# An antibody Fv against the N-terminal strand of a Rieske protein

A histidine in the first strand of the target, a Rieske domain-containing protein from Ktedonobacterales, offers an antibody both a ring to pack against and a backbone to pair with. Nothing here is measured: all structures and outcomes are computational predictions.

Target: MQYHVCHESDIPRGERRSYTVKNIPITLIHSEHGEFYAIYSICPHQRGPLGEGTLTGLTEANQPGDEFGYSRAGEIIRCPWHSFAFDVTTGSCLTAPDKYRVRTYQVKVDKQEVFLEI

Starting Fv: VH: QVQLVQSGAEVKKPGSSVKVSCKASGYTYTNDLSHWVRQAPGQGLEWMGVIDISNGKTDYNQRFKGRVTITADESTSTAYMELSSLRSEDTAVYYCARSSQYTGMMLYWGQGTLVTVSS VL: DIVMTQTPLSLSVTPGQPASISCRSSRSLVDSDGDILLHWYLQKPGQSPQLLIYKASILIIGVPDRFSGSGSGTDFTLKISRVEAEDVGVYYCSQSLEKPYTFGQGTKLEIK

Modelled complex:
Amino acid sequence: MQYHVCHESDIPRGERRSYTVKNIPITLIHSEHGEFYAIYSICPHQRGPLGEGTLTGLTEANQPGDEFGYSRAGEIIRCPWHSFAFDVTTGSCLTAPDKYRVRTYQVKVDKQEVFLEI
Amino acid sequence: QVQLVQSGAEVKKPGSSVKVSCKASGYTYTNDLSHWVRQAPGQGLEWMGVIDISNGKTDYNQRFKGRVTITADESTSTAYMELSSLRSEDTAVYYCARSSQYTGMMLYWGQGTLVTVSS
Amino acid sequence: DIVMTQTPLSLSVTPGQPASISCRSSRSLVDSDGDILLHWYLQKPGQSPQLLIYKASILIIGVPDRFSGSGSGTDFTLKISRVEAEDVGVYYCSQSLEKPYTFGQGTKLEIK
């Protein structure tokens, strides 16, 4: 079932908004690259408020001693309670992908309006 | 939260004109369409026309035969509907509503303005 | 102009029972992109109209999921799986395929 949620300008790039859709707490994220993502707002670890977490990118080094690269701004969200980081595009936990995953939802943008598939 | 606030109720004589205002607040985009819809007592809804607030472009329901004029002031986010040569059958509640320029989705509605036309 | 015809014009329902409202258009409401430009509004007593369903089947956020819409072409249906007291009012279908936009006559829903 599809729901109309908001206009795309209601969530500037790099920001998020929390909604309740069909009694499900969902966080809608507008990445720095102009994409929308939707995740379940509650951290699977101990039910922390993941939707209120810090949006960041990903810091990487290919080998020990390499300079760090930064990518994917606004596509990583960190739970404020225990700092578990989740990829908003896949729902996977970066440091414990076999233990924790957050539900993601399909987002469609059509004519500047944002829709969720639940 | 988007809010549309309309001007107050009016009592008019046949042959006169009425101008209803609709001021929007609480939204962030400027390419918004302001629609006007009326409802005679005990009757259904009738679309009157639309203005694009950003450029002043209008479209009218030809049923009104040029009696309706819709204008806007972008700086105050206010749209206006003027209906001239009033008749008793123009007695109705007049609503403003907003949609994006790309959809016919009238998501936000004003509270309505009662216009009574009687001698 | 595209004529929108609703049936029934009045509906009285026992609380907890389903309700169904039909809307028929004089022309197909499918646009060149395949979108169905049929919408449903509810006007509760003493209130302005509010949009419930966009493009035949998409619910507006905040609308209970006991509401659903279906249909294509010229025949459309609004369903309420279990009617509640807050659902009373007049339901209108509307088309936005071409101007002037037009509405059905309305269906008044009441509780028995």

Antibody residues are marked HC (heavy chain) or LC (light chain) and numbered sequentially along each chain; unmarked residues are the target's. Initially, LC CDR2 runs alongside the histidine, H4, while HC CDR3 and LC CDR1 face the turn around K111. Each mutant is built from and compared with the incumbent, the best design so far.

## The H4 strand and the K111 turn

The first mutant combines HC T103→N, HC L107→I and LC I61→T. HC T103 grazes K111 and E113, and HC L107 grazes H4, whereas LC I61 pairs with the H4 backbone and rests against V5, Y19 and V21. Predicted affinity falls steeply. No reliable pose emerges; a polar threonine may suit that hydrophobic patch poorly, although the other substitutions could contribute.

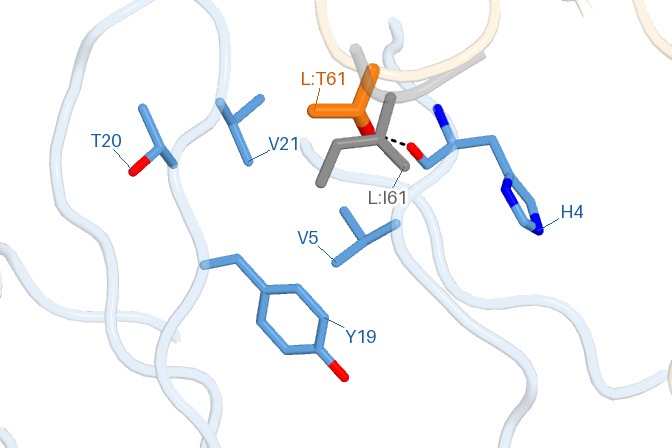
LC I61→T beside target H4, V5, Y19 and V21, with the old side chain gray, the new one orange and target residues blue. These views use one predicted model apiece and draw its polar contacts as dashes; some don't hold up in repeat predictions, and the text doesn't count them.

HC T30→K and LC D33→E alter two residues without a stable target contact. This mutant ranks better and becomes the incumbent. HC K30 still makes no lasting contact, but LC E33 forms a salt bridge with K111. Glutamate's extra methylene plausibly supplies the reach, though its effect is not isolated.

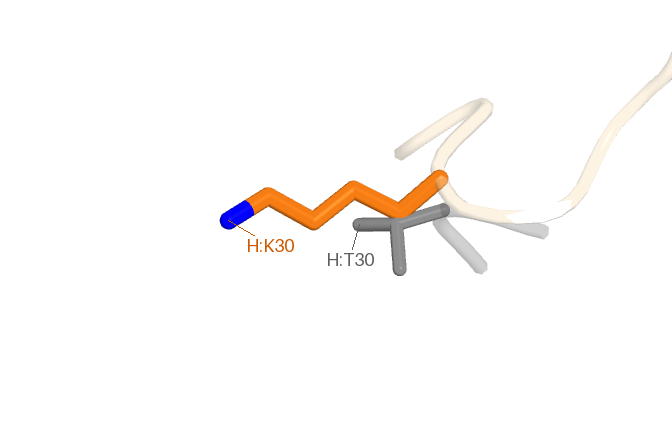
HC T30→K, with no target residue near enough to draw.

HC Q101→K and HC Y102→G replace a glutamine with no consistent contact and a tyrosine lying against K111 and Q112. Predicted affinity rises, and both substitutions are kept. The new residues only brush K111, and LC D35 loses its salt bridge to that lysine. However, HC Y29 now packs against and hydrogen-bonds to D10, and HC S100 hydrogen-bonds to E113. Removing the ring may let the HC loops settle more favorably.

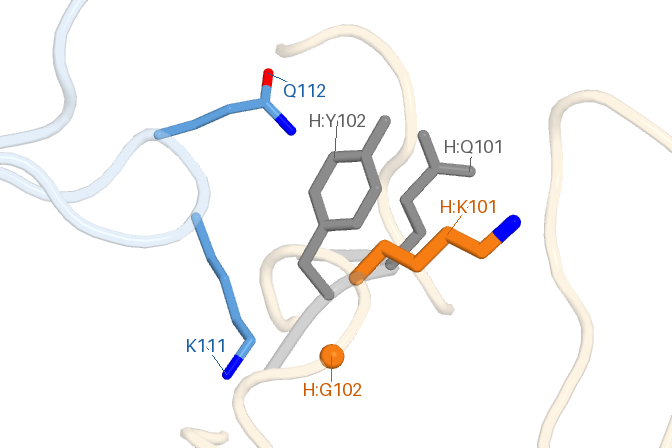
HC Y102→G and HC Q101→K near target K111 and Q112.

In HC G102→R with LC L59→Y, the outgoing glycine skims K111, while the leucine contacts Y3 and pairs with the backbone of Q2 and H4. The mutant ranks worse and is dropped. LC Y59 preserves those interactions and adds M1; HC R102 lies against K111, and the LC D35 bridge returns. Lost are the HC Y29 hydrogen bond to D10 and the packing of HC S100 against E113 and LC I58 against H4. Renewed bulk at HC 102 may partly undo the earlier rearrangement.

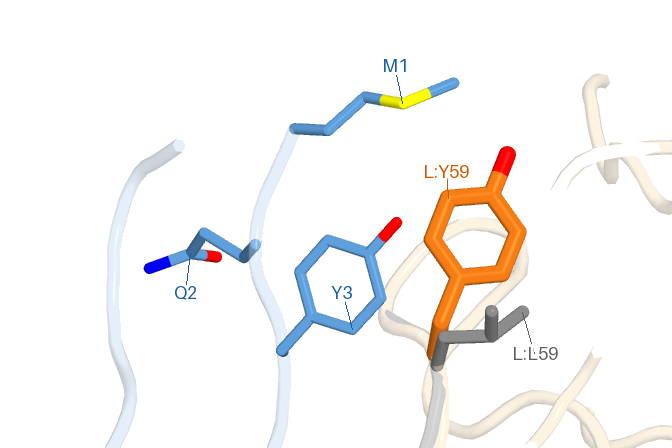
LC L59→Y alongside target M1, Q2 and Y3.

## The F115 surface and its neighbors

HC G102→S changes the same glycine near K111, and LC I58→L changes an isoleucine nestled among Q2, Y3, H4 and F115. Together they rank far worse. The complex cannot be modelled with confidence, so the cause is uncertain: the site may need isoleucine's β-branched shape, the loop may need glycine's flexibility, or both.

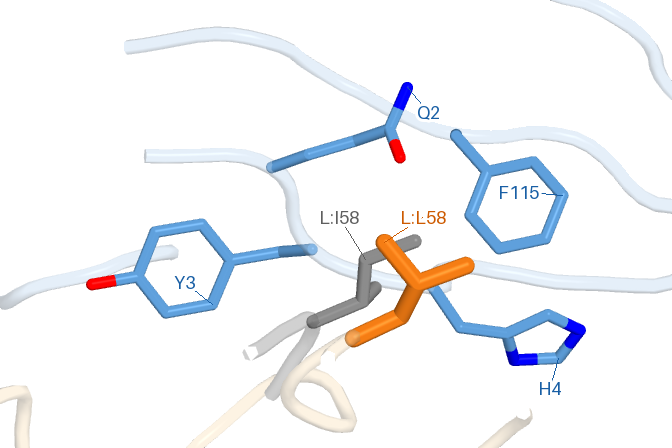
LC I58→L among target Q2, Y3, H4 and F115.

LC Y54→V replaces a framework ring that meets F115, while LC I61→L reshapes the side chain against H4, V5, Y19 and V21. Predicted affinity is essentially unchanged, and the incumbent stays. LC L61 retains the backbone bond and the hydrophobic patch, whereas LC V54 scarcely reaches F115. HC L107 takes over from HC M105 against H4, and LC E33 approaches the like-charged D10. Leucine appears adequate and the ring dispensable, unless opposing effects cancel.

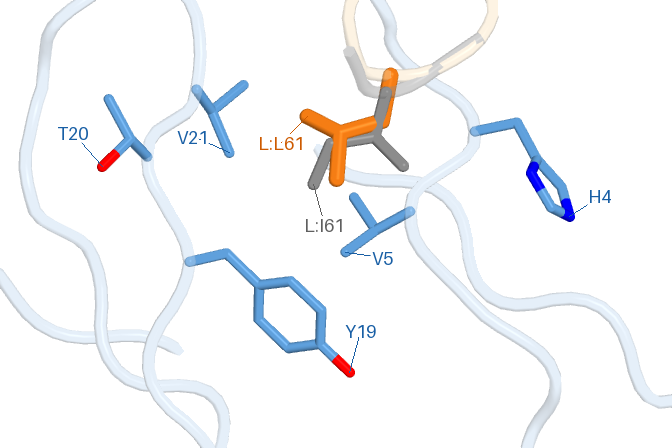
LC I61→L with target H4, V5, Y19 and V21.

The next mutant carries LC Y54→R and LC I60→L, at positions touching F115 and H4 respectively. It ranks far worse, with no dependable binding geometry. A charge beside F115 and altered branching beside H4 are both plausible causes.

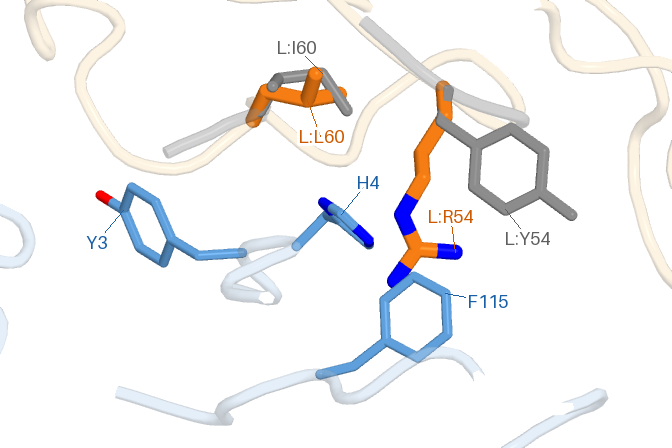
LC Y54→R and LC I60→L, overlaid on the earlier design's pose, near target Y3, H4 and F115.

HC S100→V removes a hydroxyl that bonds to E113; with it come LC Y54→K at the F115 contact and LC I58→F at the contact with Q2, Y3, H4 and F115. A large fall in predicted affinity follows. The Fv has no convincing placement, and the lost hydrogen bond, added charge and extra bulk cannot be separated as explanations.

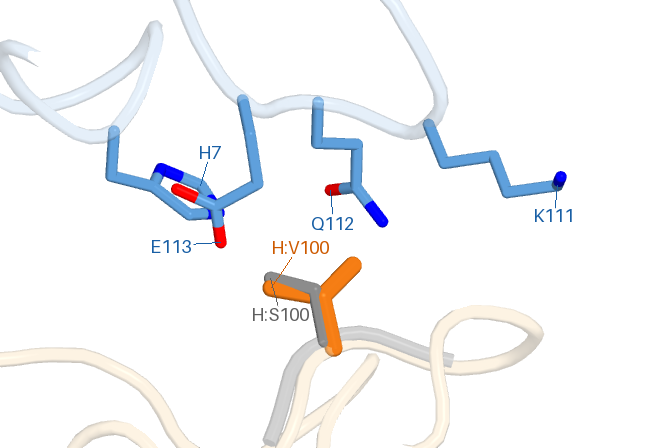
HC S100→V, overlaid on the earlier design's pose, with target H7, K111, Q112 and E113.

LC I58→Q and LC L59→W change adjacent residues, the first spanning Q2 to H4 and F115, the second touching Y3 and pairing with the strand. This mutant ranks far worse than the incumbent and yields no trustworthy pose. A polar amide in a packing position, or a bulky indole beside it, could disturb strand pairing.

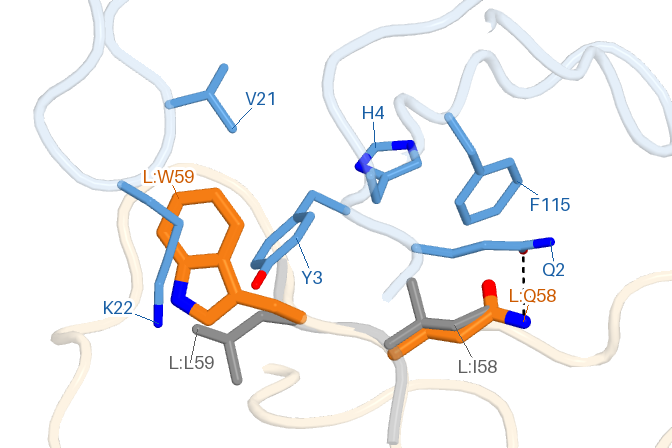
LC L59→W and LC I58→Q near target Q2, Y3, H4 and F115.

## D10, E113 and the adjoining strand

HC G102→Q and LC Y54→F act on a glancing K111 contact and on packing against F115. Predicted affinity falls sharply. LC F54 still meets F115, HC Q102 rests on K111, and the LC D35 bridge reappears. HC Y29 loses D10, which bonds to HC T28 instead, and HC S100 no longer packs against E113. The resemblance to the HC R102 mutant suggests that a long side chain here costs more nearby than it gains at K111.

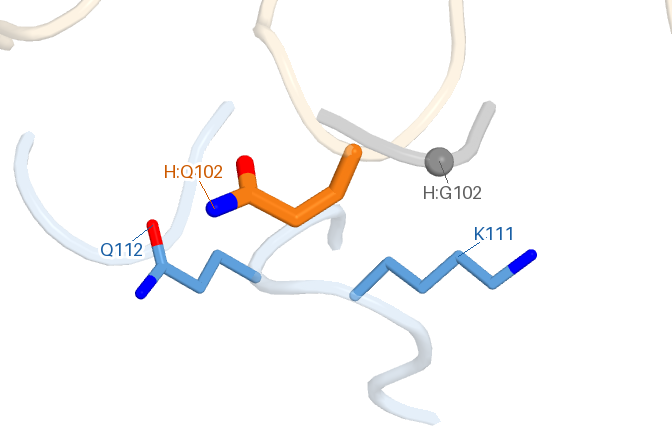
HC G102→Q beside target K111 and Q112.

HC S100→T modifies the serine that bonds to and packs against E113. It comes with LC A56→L, at a position lacking steady contact, and LC S57→T, at one grazing Q2. The combination ranks better, and all three carry forward. HC T100 keeps both E113 interactions, LC L56 remains unengaged and LC T57 still grazes Q2, so the contacts do not explain the gain.

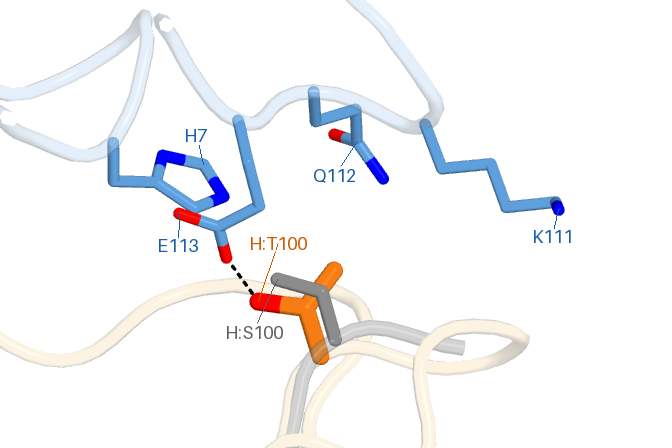
HC S100→T among target H7, K111, Q112 and E113.

With HC T100→Q and LC I61→N, amides replace the partner of E113 and the isoleucine covering V5, Y19 and V21. The result ranks far worse. HC Q100 contacts Q112 and E113 but directs its hydrogen bond to H7. LC N61 keeps V5 and the H4 backbone bond while losing Y19 and V21. The LC E33 bridge to K111 and the LC L59 contact with M1 also disappear. As with threonine earlier, polarity at LC 61 is a likely liability.

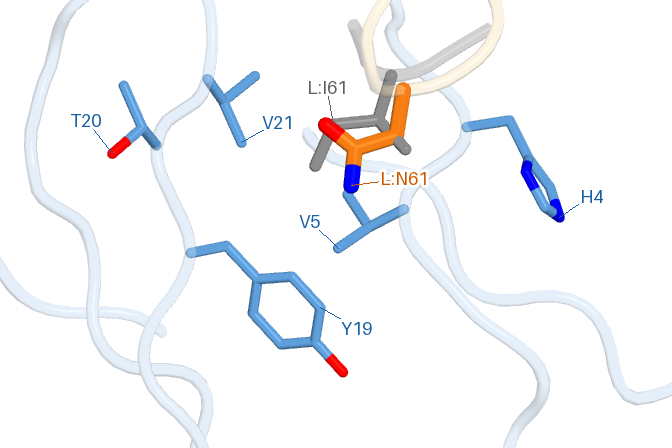
LC I61→N beside target H4, V5, Y19 and V21.

Another mutant joins HC G102→R, at the light K111 contact, with the reversion LC L56→A, which has no steady target partner, and LC I60→L, at an H4 contact. Predicted affinity falls a long way, and no pose is credible. Because HC R102 previously allowed a pose and both LC L60 mutants lack one, suspicion rests on LC I60→L, without proof.

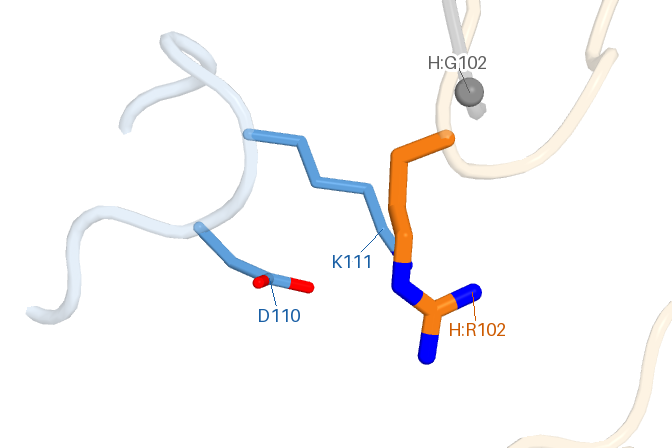
HC G102→R, overlaid on the earlier design's pose, near target D110 and K111.

HC Y29→G removes a side chain that touches H7 and bonds to D10, while LC Y54→F and LC I58→F alter the contacts with F115 and the Q2 to H4 segment. The mutant ranks far worse. HC G29 has no lasting contact, and HC Y27 loses S9. LC F54 retains F115; LC F58 keeps Q2 and F115 but gives up Y3 and H4. Poorer packing in both regions probably contributes.

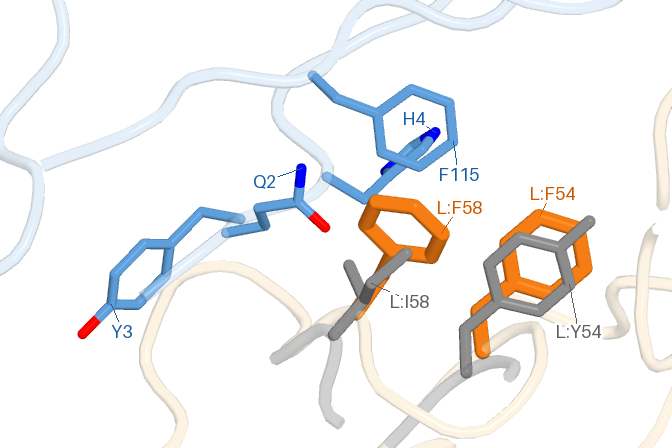
LC I58→F and LC Y54→F with target Q2, Y3, H4 and F115.

## The whole interface

The best design carries HC T30→K, HC S100→T, HC Q101→K, HC Y102→G, LC D33→E, LC A56→L and LC S57→T. It ranks far better than the starting Fv, and its interface is confidently predicted.

Final Fv: VH: QVQLVQSGAEVKKPGSSVKVSCKASGYTYKNDLSHWVRQAPGQGLEWMGVIDISNGKTDYNQRFKGRVTITADESTSTAYMELSSLRSEDTAVYYCARSTKGTGMMLYWGQGTLVTVSS VL: DIVMTQTPLSLSVTPGQPASISCRSSRSLVDSEGDILLHWYLQKPGQSPQLLIYKLTILIIGVPDRFSGSGSGTDFTLKISRVEAEDVGVYYCSQSLEKPYTFGQGTKLEIK

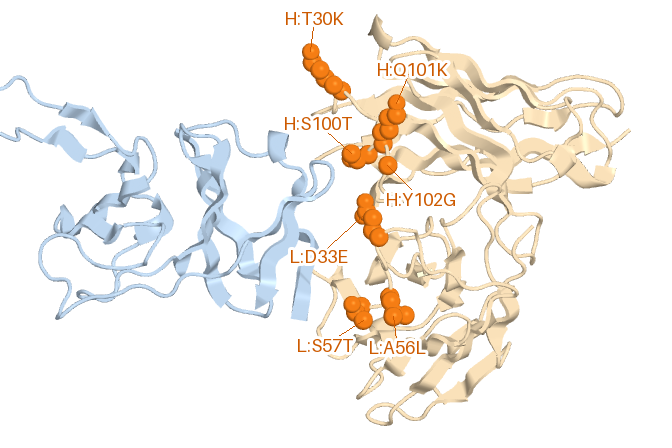
The final complex, with the target pale blue, the binder pale orange and side chains that differ from the start as orange spheres.

The predictions favor an LC CDR2 that pairs with the backbone of Q2 and H4 through LC 59 and LC 61 and covers the adjacent surface with aliphatic side chains. That means isoleucine at LC 58 and LC 60, leucine at LC 59, and isoleucine or leucine at LC 61. Complementary charges flank this core, with LC E33 meeting K111 and LC K55 meeting D10. On the HC side, they favor tyrosines at HC 27 and HC 29 for S9 and D10, a small hydroxyl side chain at HC 100 for E113, and glycine at HC 102.

They disfavor polar residues at LC 61, positive charge at LC 54, replacement of LC I58 or LC I60, and side chains at HC 102 that gain K111 at the expense of neighboring contacts. Since every mutant combines substitutions, each single-position preference remains an inference.